Mutating a nanobody against a Bacteroidia transcriptional repressor

The target is a transcriptional repressor from a Bacteroidia bacterium: MDVHKHILRDKISTGGLKVTPQRVAILETLVQMKNHPTADNIYSKLQKQQPNISLGTVYKTLETLATHGIINKVNTDTGLLRYDAITENHHHLICIDKQDISDYFDQDLDRLLTEYFTHHPIPGFTIKHLKLHIIGSFTRNHKH

The starting nanobody, numbered sequentially along its chain: EVQLVESGGGLVQAGGSLRLSCVASGITIKYLLLAWYRQPPGNERDWVATILEEFVLYADSVKGRFTVSRDNAKNTLYLQMNSLEPEDTATYYCWDFRNNIWGQGTLVTVSS

Co-folded model of the target and the binder:
Amino acid sequence: MDVHKHILRDKISTGGLKVTPQRVAILETLVQMKNHPTADNIYSKLQKQQPNISLGTVYKTLETLATHGIINKVNTDTGLLRYDAITENHHHLICIDKQDISDYFDQDLDRLLTEYFTHHPIPGFTIKHLKLHIIGSFTRNHKH
Amino acid sequence: EVQLVESGGGLVQAGGSLRLSCVASGITIKYLLLAWYRQPPGNERDWVATILEEFVLYADSVKGRFTVSRDNAKNTLYLQMNSLEPEDTATYYCWDFRNNIWGQGTLVTVSS
Repeated sequence: MDVHKHILRDKISTGGLKVTPQRVAILETLVQMKNHPTADNIYSKLQKQQPNISLGTVYKTLETLATHGIINKVNTDTGLLRYDAITENHHHLICIDKQDISDYFDQDLDRLLTEYFTHHPIPGFTIKHLKLHIIGSFTRNHKH
Repeated sequence: EVQLVESGGGLVQAGGSLRLSCVASGITIKYLLLAWYRQPPGNERDWVATILEEFVLYADSVKGRFTVSRDNAKNTLYLQMNSLEPEDTATYYCWDFRNNIWGQGTLVTVSS
């Protein structure tokens, strides 16, 4: 049963975009990938099933999906743009040793940040999201 | 190694409630497309529900009675089953779309 495509179509439609096979295929590819892939990574995987797709089309589609909040972009100091299928607010661990990005979920941290700005509002500024880049390295006993 | 383990099945009277758990290891469930399926005795696996972030879809036969949720801190997917009917008797499985991995299943028996 092909139920996963149904939920992907709902995600695209909720974001205000016309549902097309191309948008579904690119979103499906991103959801299936384990890391925060670049557009090239997504293109390489998708090209096996759709050999006529161009990298330019992949880039354009990813930008459109991100602009409509269907996926997120993750910028790093390396200059390569990465993509994240998760749109729920969360943080990232940025490992300086390997230039890897990991998701970090911490409800206590989120509550602390919200409480802080409730009591210390930034004059004339409305906060929509708080996203931390937590930069560091894993301990040397961490194995792959 | 990705592994899914279901638990919480058992014998329950019609009209009763039961909560199933699916604990994941080797993956973080927060952003995964995960699903519940069930296999009634002598039948094929039937789709029950699918979750991706805030989006949830339910089979018509369980809509309004079953609720899917997850606890990201415990890396666990839940299926809350209310108003159970004998037709809900089945082995329930969780499924991970990315890795195409199934759990071993947990048996739910609903008696009249």

All structures and outcomes here are computed predictions, untested by experiment.

What does p.Lys30Arg/p.Leu33His/p.Phe55Ile, spanning CDR1 and CDR2, do to the starting nanobody, a baseline with no reliable pose to show contacts? The variant is disfavored by the calculation. It cannot be placed reliably either, so contacts offer no explanation.

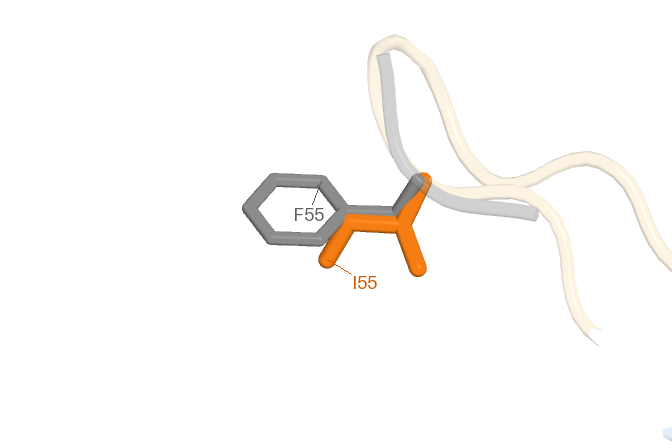
Binder p.Phe55Ile, with the old binder overlaid on the new pose, the old side chain gray, the new orange, and no target residue (otherwise blue) near enough to draw. The close-ups each come from a single predicted structure, whose polar contacts are dashed; the discussion ignores those that don't recur across predictions.

How does the baseline respond to p.Phe97Lys/p.Arg98Thr in CDR3? It becomes a poorer predicted binder. An aromatic ring is lost and a positive charge moves, with the pose still uncertain.

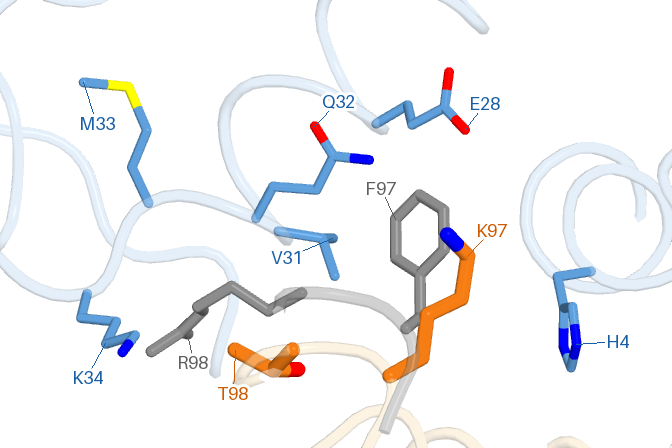
Binder p.Phe97Lys/p.Arg98Thr with target His4, Val31, Gln32 and Lys34.

What about p.Tyr31Met/p.Leu52Pro/p.Leu57Phe, in CDR1 and CDR2? The calculation disfavors it. Proline may distort CDR2, but there is no dependable complex to check.

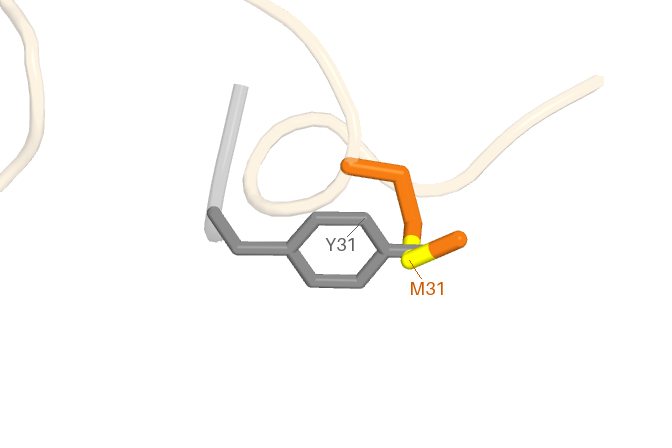
Binder p.Tyr31Met, with the old binder overlaid on the new pose and no target residue in range.

How does p.Ile51Val/p.Glu53Asp, which shortens two CDR2 side chains, compare with the baseline? It is a poorer predicted binder. Both residues keep their chemical character, and the unsettled pose leaves the decline unexplained.

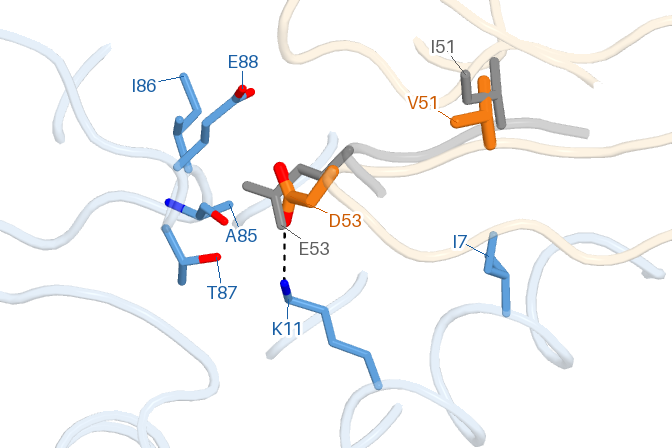
Binder p.Ile51Val/p.Glu53Asp with target Ile7, Lys11, Ile86 and Thr87.

What follows from p.Phe97Leu alone, in CDR3? This variant is disfavored by the calculation. No pose is trustworthy, but the ring may offer something that a smaller aliphatic group cannot.

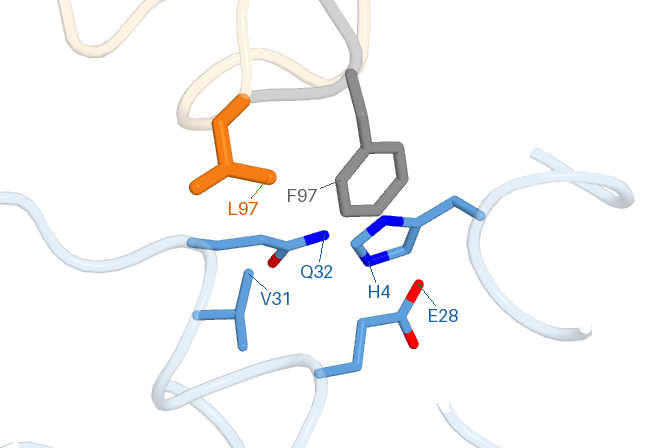
Binder p.Phe97Leu with target His4, Glu28, Val31 and Gln32.

Where does p.Thr50Val/p.Phe55Gln/p.Leu57Tyr, all in CDR2, leave the nanobody? The result is a poorer predicted binder, again without a clear placement. The starting sequence remains the baseline.

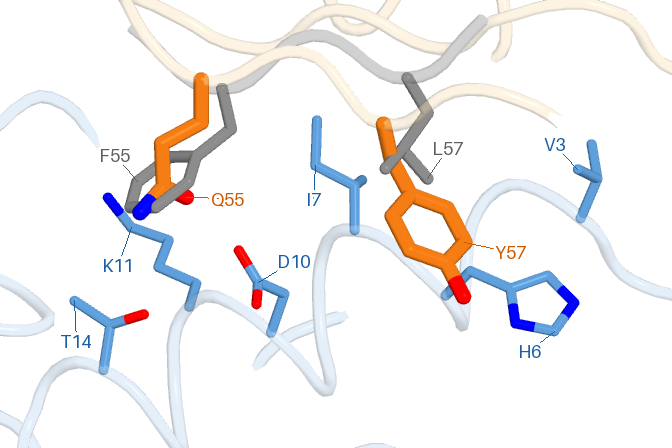
Binder p.Phe55Gln/p.Leu57Tyr with target His6, Ile7, Asp10 and Thr14.

What happens when p.Leu57Arg puts a positive charge in CDR2? The variant is strongly favored by the calculation and becomes the baseline. A well-defined pose appears, in which binder Arg57 rests against target His6 and Ile7 and forms a salt bridge with Asp10 on the same helix. Charge pairing probably anchors it, something leucine, phenylalanine and tyrosine cannot provide.

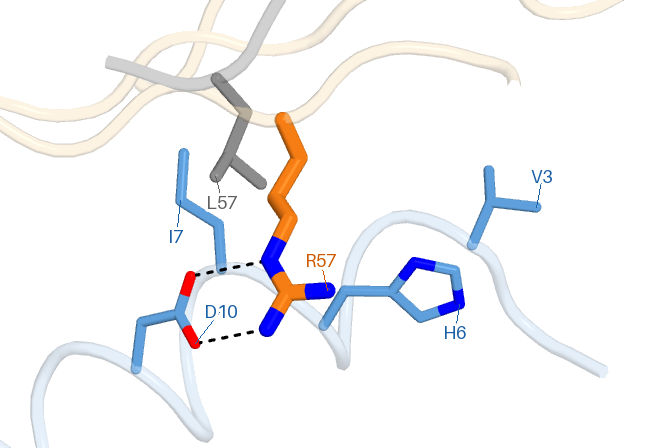
Binder p.Leu57Arg with target Val3, His6, Ile7 and Asp10.

Binder Lys30 now pairs with target Glu88, Tyr31 meets target Ile86 and Phe105 and hydrogen-bonds to Glu88, and Leu52 touches target Ile7. What does p.Lys30Arg/p.Tyr31Leu/p.Leu52Phe do? It gives a better predicted binder and is carried forward. Arg30 keeps the salt bridge and adds target Phe105, Leu31 lies against target Asp103 and Phe105, and Phe52 spans target Ile7, Leu8, Lys11, Val31 and Ile86. Binder Glu53 also gains hydrogen bonds to target Thr87 and Glu88. The ring plausibly fills a largely hydrophobic patch, though no mutation can be credited alone.

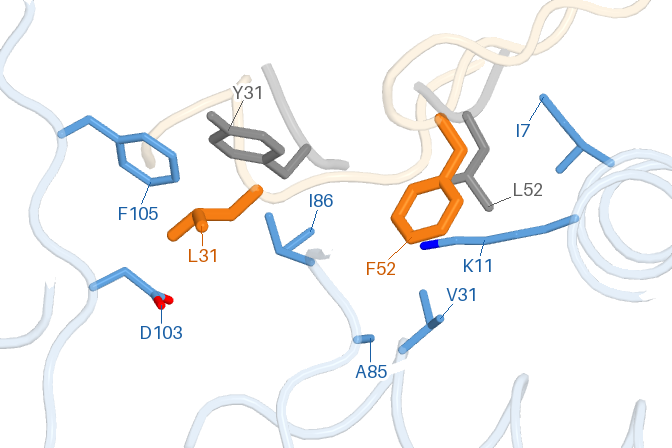
Binder p.Tyr31Leu/p.Leu52Phe with target Ile7, Val31, Ile86, Asp103 and Phe105.

Binder Leu33 contacts target His4, Ile7, Leu8 and Val31, while Phe55 covers target Ile7, Asp10, Lys11 and Thr14. How does p.Leu33Phe/p.Phe55Met fare? The calculation favors it, making it the baseline. Both positions keep their partners, so a snugger fit may be responsible. Binder Arg98 gains a hydrogen bond to the backbone of target Val31, while binder Asn99 loses one to target Lys34.

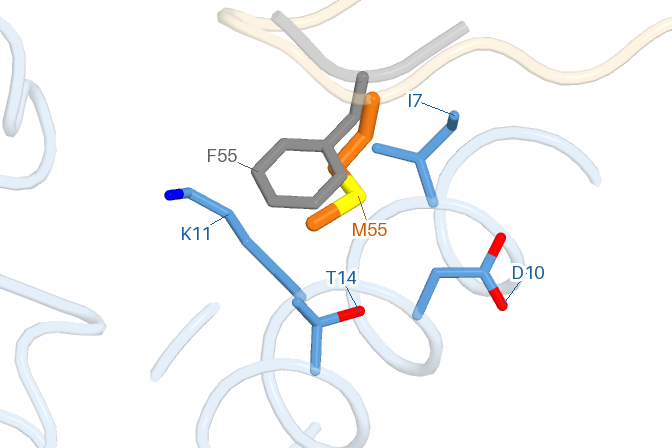
Binder p.Phe55Met with target Ile7, Asp10, Lys11 and Thr14.

Binder Val56 only grazes target Ile7, whereas Arg98 presses against target Val31 and Lys34, hydrogen-bonding to both. What is the effect of p.Val56Ile/p.Arg98Trp? The variant is a far poorer predicted binder. Ile56 stays peripheral, and Trp98 reaches target Ile86 but lacks the hydrogen bond to Lys34. Binder Leu31, Phe33 and Phe52 lose target Asp103, Leu8 and Val31, respectively, suggesting that added bulk disturbs the surrounding fit.

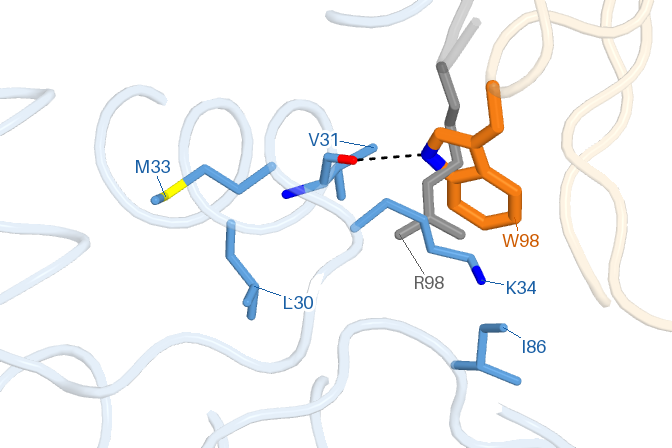
Binder p.Arg98Trp with target Val31, Lys34 and Ile86.

Binder Phe52 sits among target Ile7, Lys11, Val31 and Ile86, and Arg57 pairs with target Asp10. What comes of p.Phe52Glu/p.Arg57Gln? It is heavily disfavored by the calculation, and the pose becomes unreliable. Placing a carboxylate against hydrophobic residues and removing the salt bridge could both contribute.

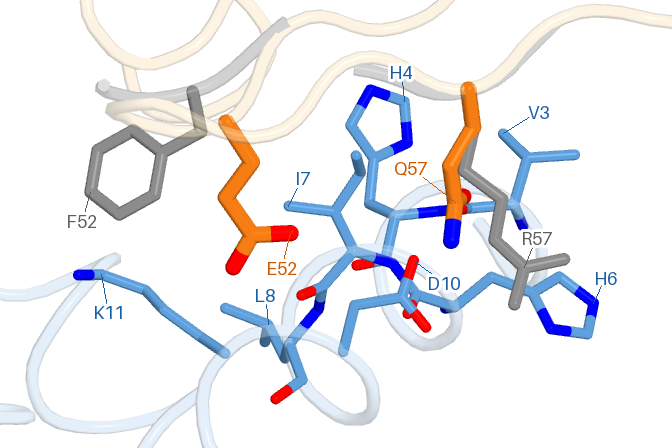
Binder p.Phe52Glu/p.Arg57Gln, overlaid on the baseline pose, with target His6, Ile7, Asp10 and Lys11.

What if p.Phe33Asn/p.Phe52Asn replaces the two binder rings that share target Ile7 and Val31? A much poorer predicted binder results, with no dependable placement. Small polar amides probably cannot cover this nonpolar surface, although the two mutations are not tested separately.

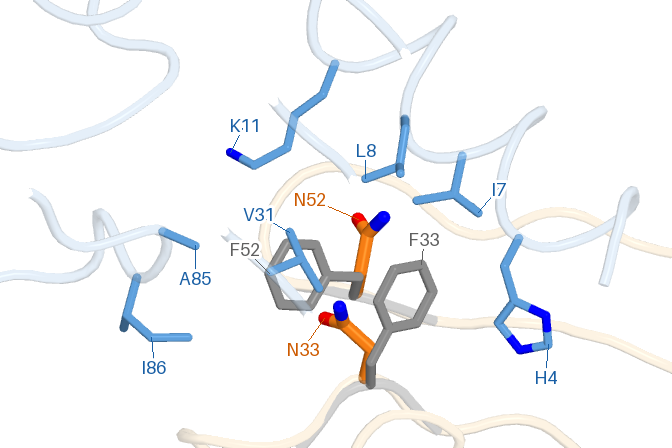
Binder p.Phe33Asn/p.Phe52Asn, overlaid on the baseline pose, with target Ile7, Leu8, Val31 and Ile86.

Binder Glu53 forms a salt bridge with target Lys11 and hydrogen bonds with target Thr87 and the backbone of Thr87 and Glu88. How does p.Glu53Phe compare? The calculation strongly disfavors it, and no clear pose survives. Phenylalanine's side chain can make none of those bonds, so this single mutation points to the polar network as an anchor.

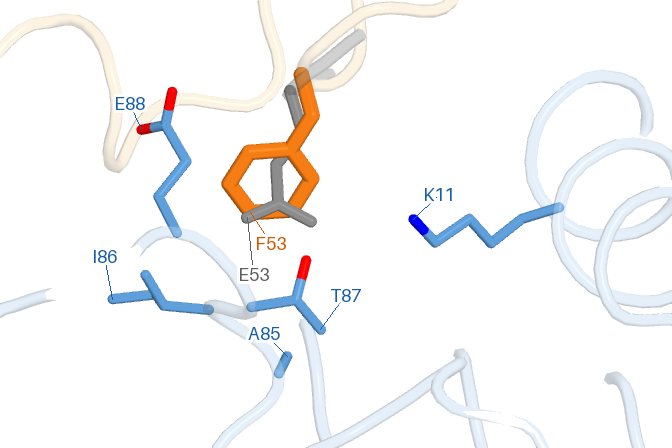
Binder p.Glu53Phe with target Lys11, Ile86, Thr87 and Glu88.

Binder Met55 lies along target Ile7, Asp10, Lys11 and Thr14. What does the reversal p.Met55Phe do? Predicted binding is about the same, and the baseline keeps methionine. The ring meets the same residues, though binder Phe52 loses touch with target Lys11. This suggests that the earlier gain from p.Leu33Phe/p.Phe55Met comes mainly from Phe33.

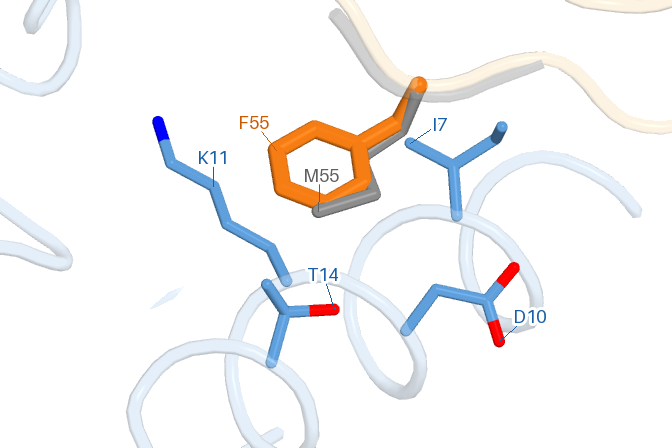
Binder p.Met55Phe with target Ile7, Asp10, Lys11 and Thr14.

Binder Glu54 just brushes target Lys11, Met55 follows the same helix, and Arg98 holds target Val31 and Lys34. What about p.Glu54Pro/p.Met55Tyr/p.Arg98Trp? This is a far poorer predicted binder, and its position on the target is uncertain. Both variants containing Trp98 fall sharply, which casts suspicion on it, but neither isolates it, and proline could also bend CDR2 beside binder Glu53.

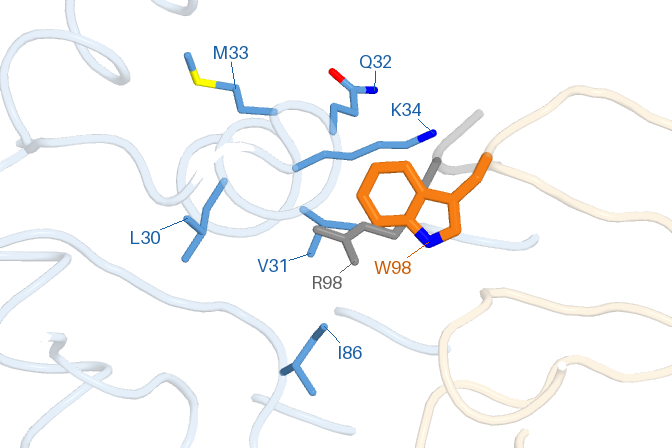
Binder p.Arg98Trp with target Val31, Gln32, Lys34 and Ile86.

Binder Phe52 bridges target Ile7, Val31 and Ile86, Met55 extends from target Ile7 to Thr14, and Val56 hardly reaches the target. How does p.Phe52Trp/p.Met55Gln/p.Val56Glu turn out? It is disfavored by the calculation. In a shifted pose, Trp52 gains target Leu8 and Leu27 but leaves Ile86, Gln55 trades its packing for a hydrogen bond to target Thr14, and Glu56 has no lasting partner. Binder Thr28 loses target Phe105, and Leu31 loses target Ile86 and Asp103. The larger ring may displace CDR1, whose new contacts with target Ala85 and Ile86 apparently do not compensate.

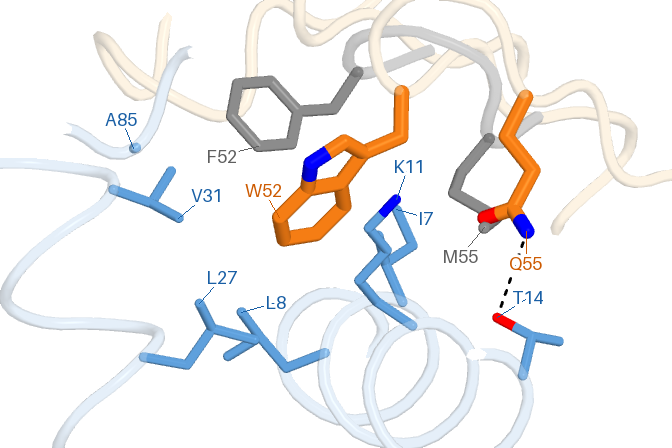
Binder p.Phe52Trp/p.Met55Gln with target Ile7, Leu8, Thr14, Leu27 and Val31.

Binder Leu31 touches target Ile86, Asp103 and Phe105, and Phe52 covers the patch around target Ile7 and Val31. What does p.Leu31Val/p.Phe52Glu yield? It yields a much poorer predicted binder with no settled pose. Both variants carrying Glu52 behave this way, consistent with a cost for burying charge, though the shorter valine may contribute.

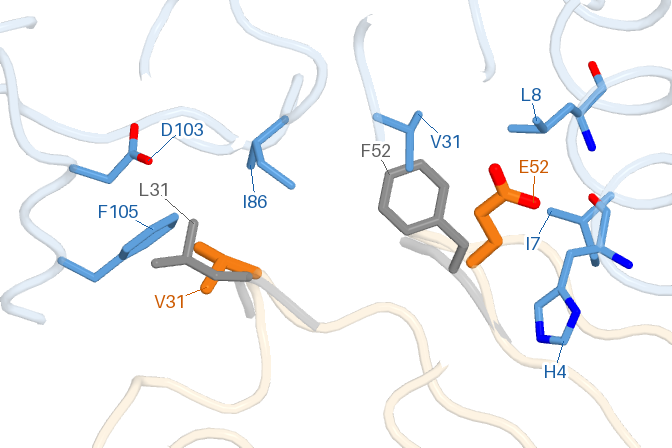
Binder p.Leu31Val/p.Phe52Glu, overlaid on the baseline pose, with target Ile7, Val31, Ile86 and Phe105.

The best design overall, a far better predicted binder than the start, carries p.Lys30Arg/p.Tyr31Leu/p.Leu33Phe/p.Leu52Phe/p.Phe55Met/p.Leu57Arg: EVQLVESGGGLVQAGGSLRLSCVASGITIRLLFLAWYRQPPGNERDWVATIFEEMVRYADSVKGRFTVSRDNAKNTLYLQMNSLEPEDTATYYCWDFRNNIWGQGTLVTVSS

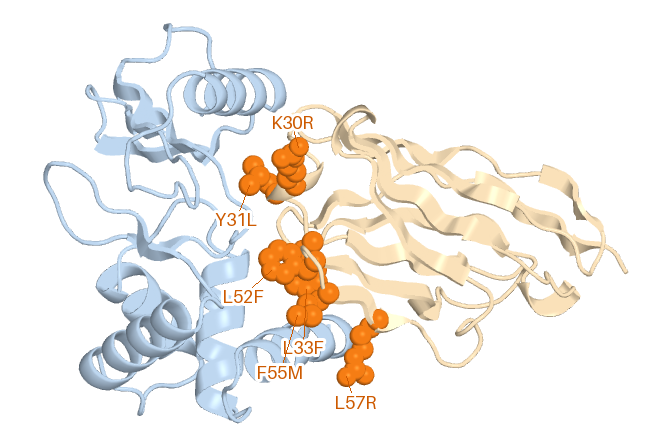
The whole final complex, with the target pale blue, the binder pale orange and side chains that differ from the start as orange spheres.

Against this target, the predictions favor an aromatic center flanked by charged anchors. Binder Phe33 and Phe52 together cover target Ile7, Leu8, Val31 and Ile86. Binder Arg57 pairs with target Asp10, and binder Glu53 links target Lys11 to the loop at Thr87 and Glu88. These two anchors have the clearest support, each from a single mutation.

At the edges, the favored design sets Arg30 against target Glu88, Leu31 against target Phe105, and Phe97 and Arg98 around target Val31, though their individual roles are less certain. Binder position 55 accepts methionine or phenylalanine about equally. The predictions argue against removing either charged anchor and, on the evidence of combined mutations, against small polar or acidic residues in the aromatic center, tryptophan at binder position 52 or 98, and proline at 52 or 54.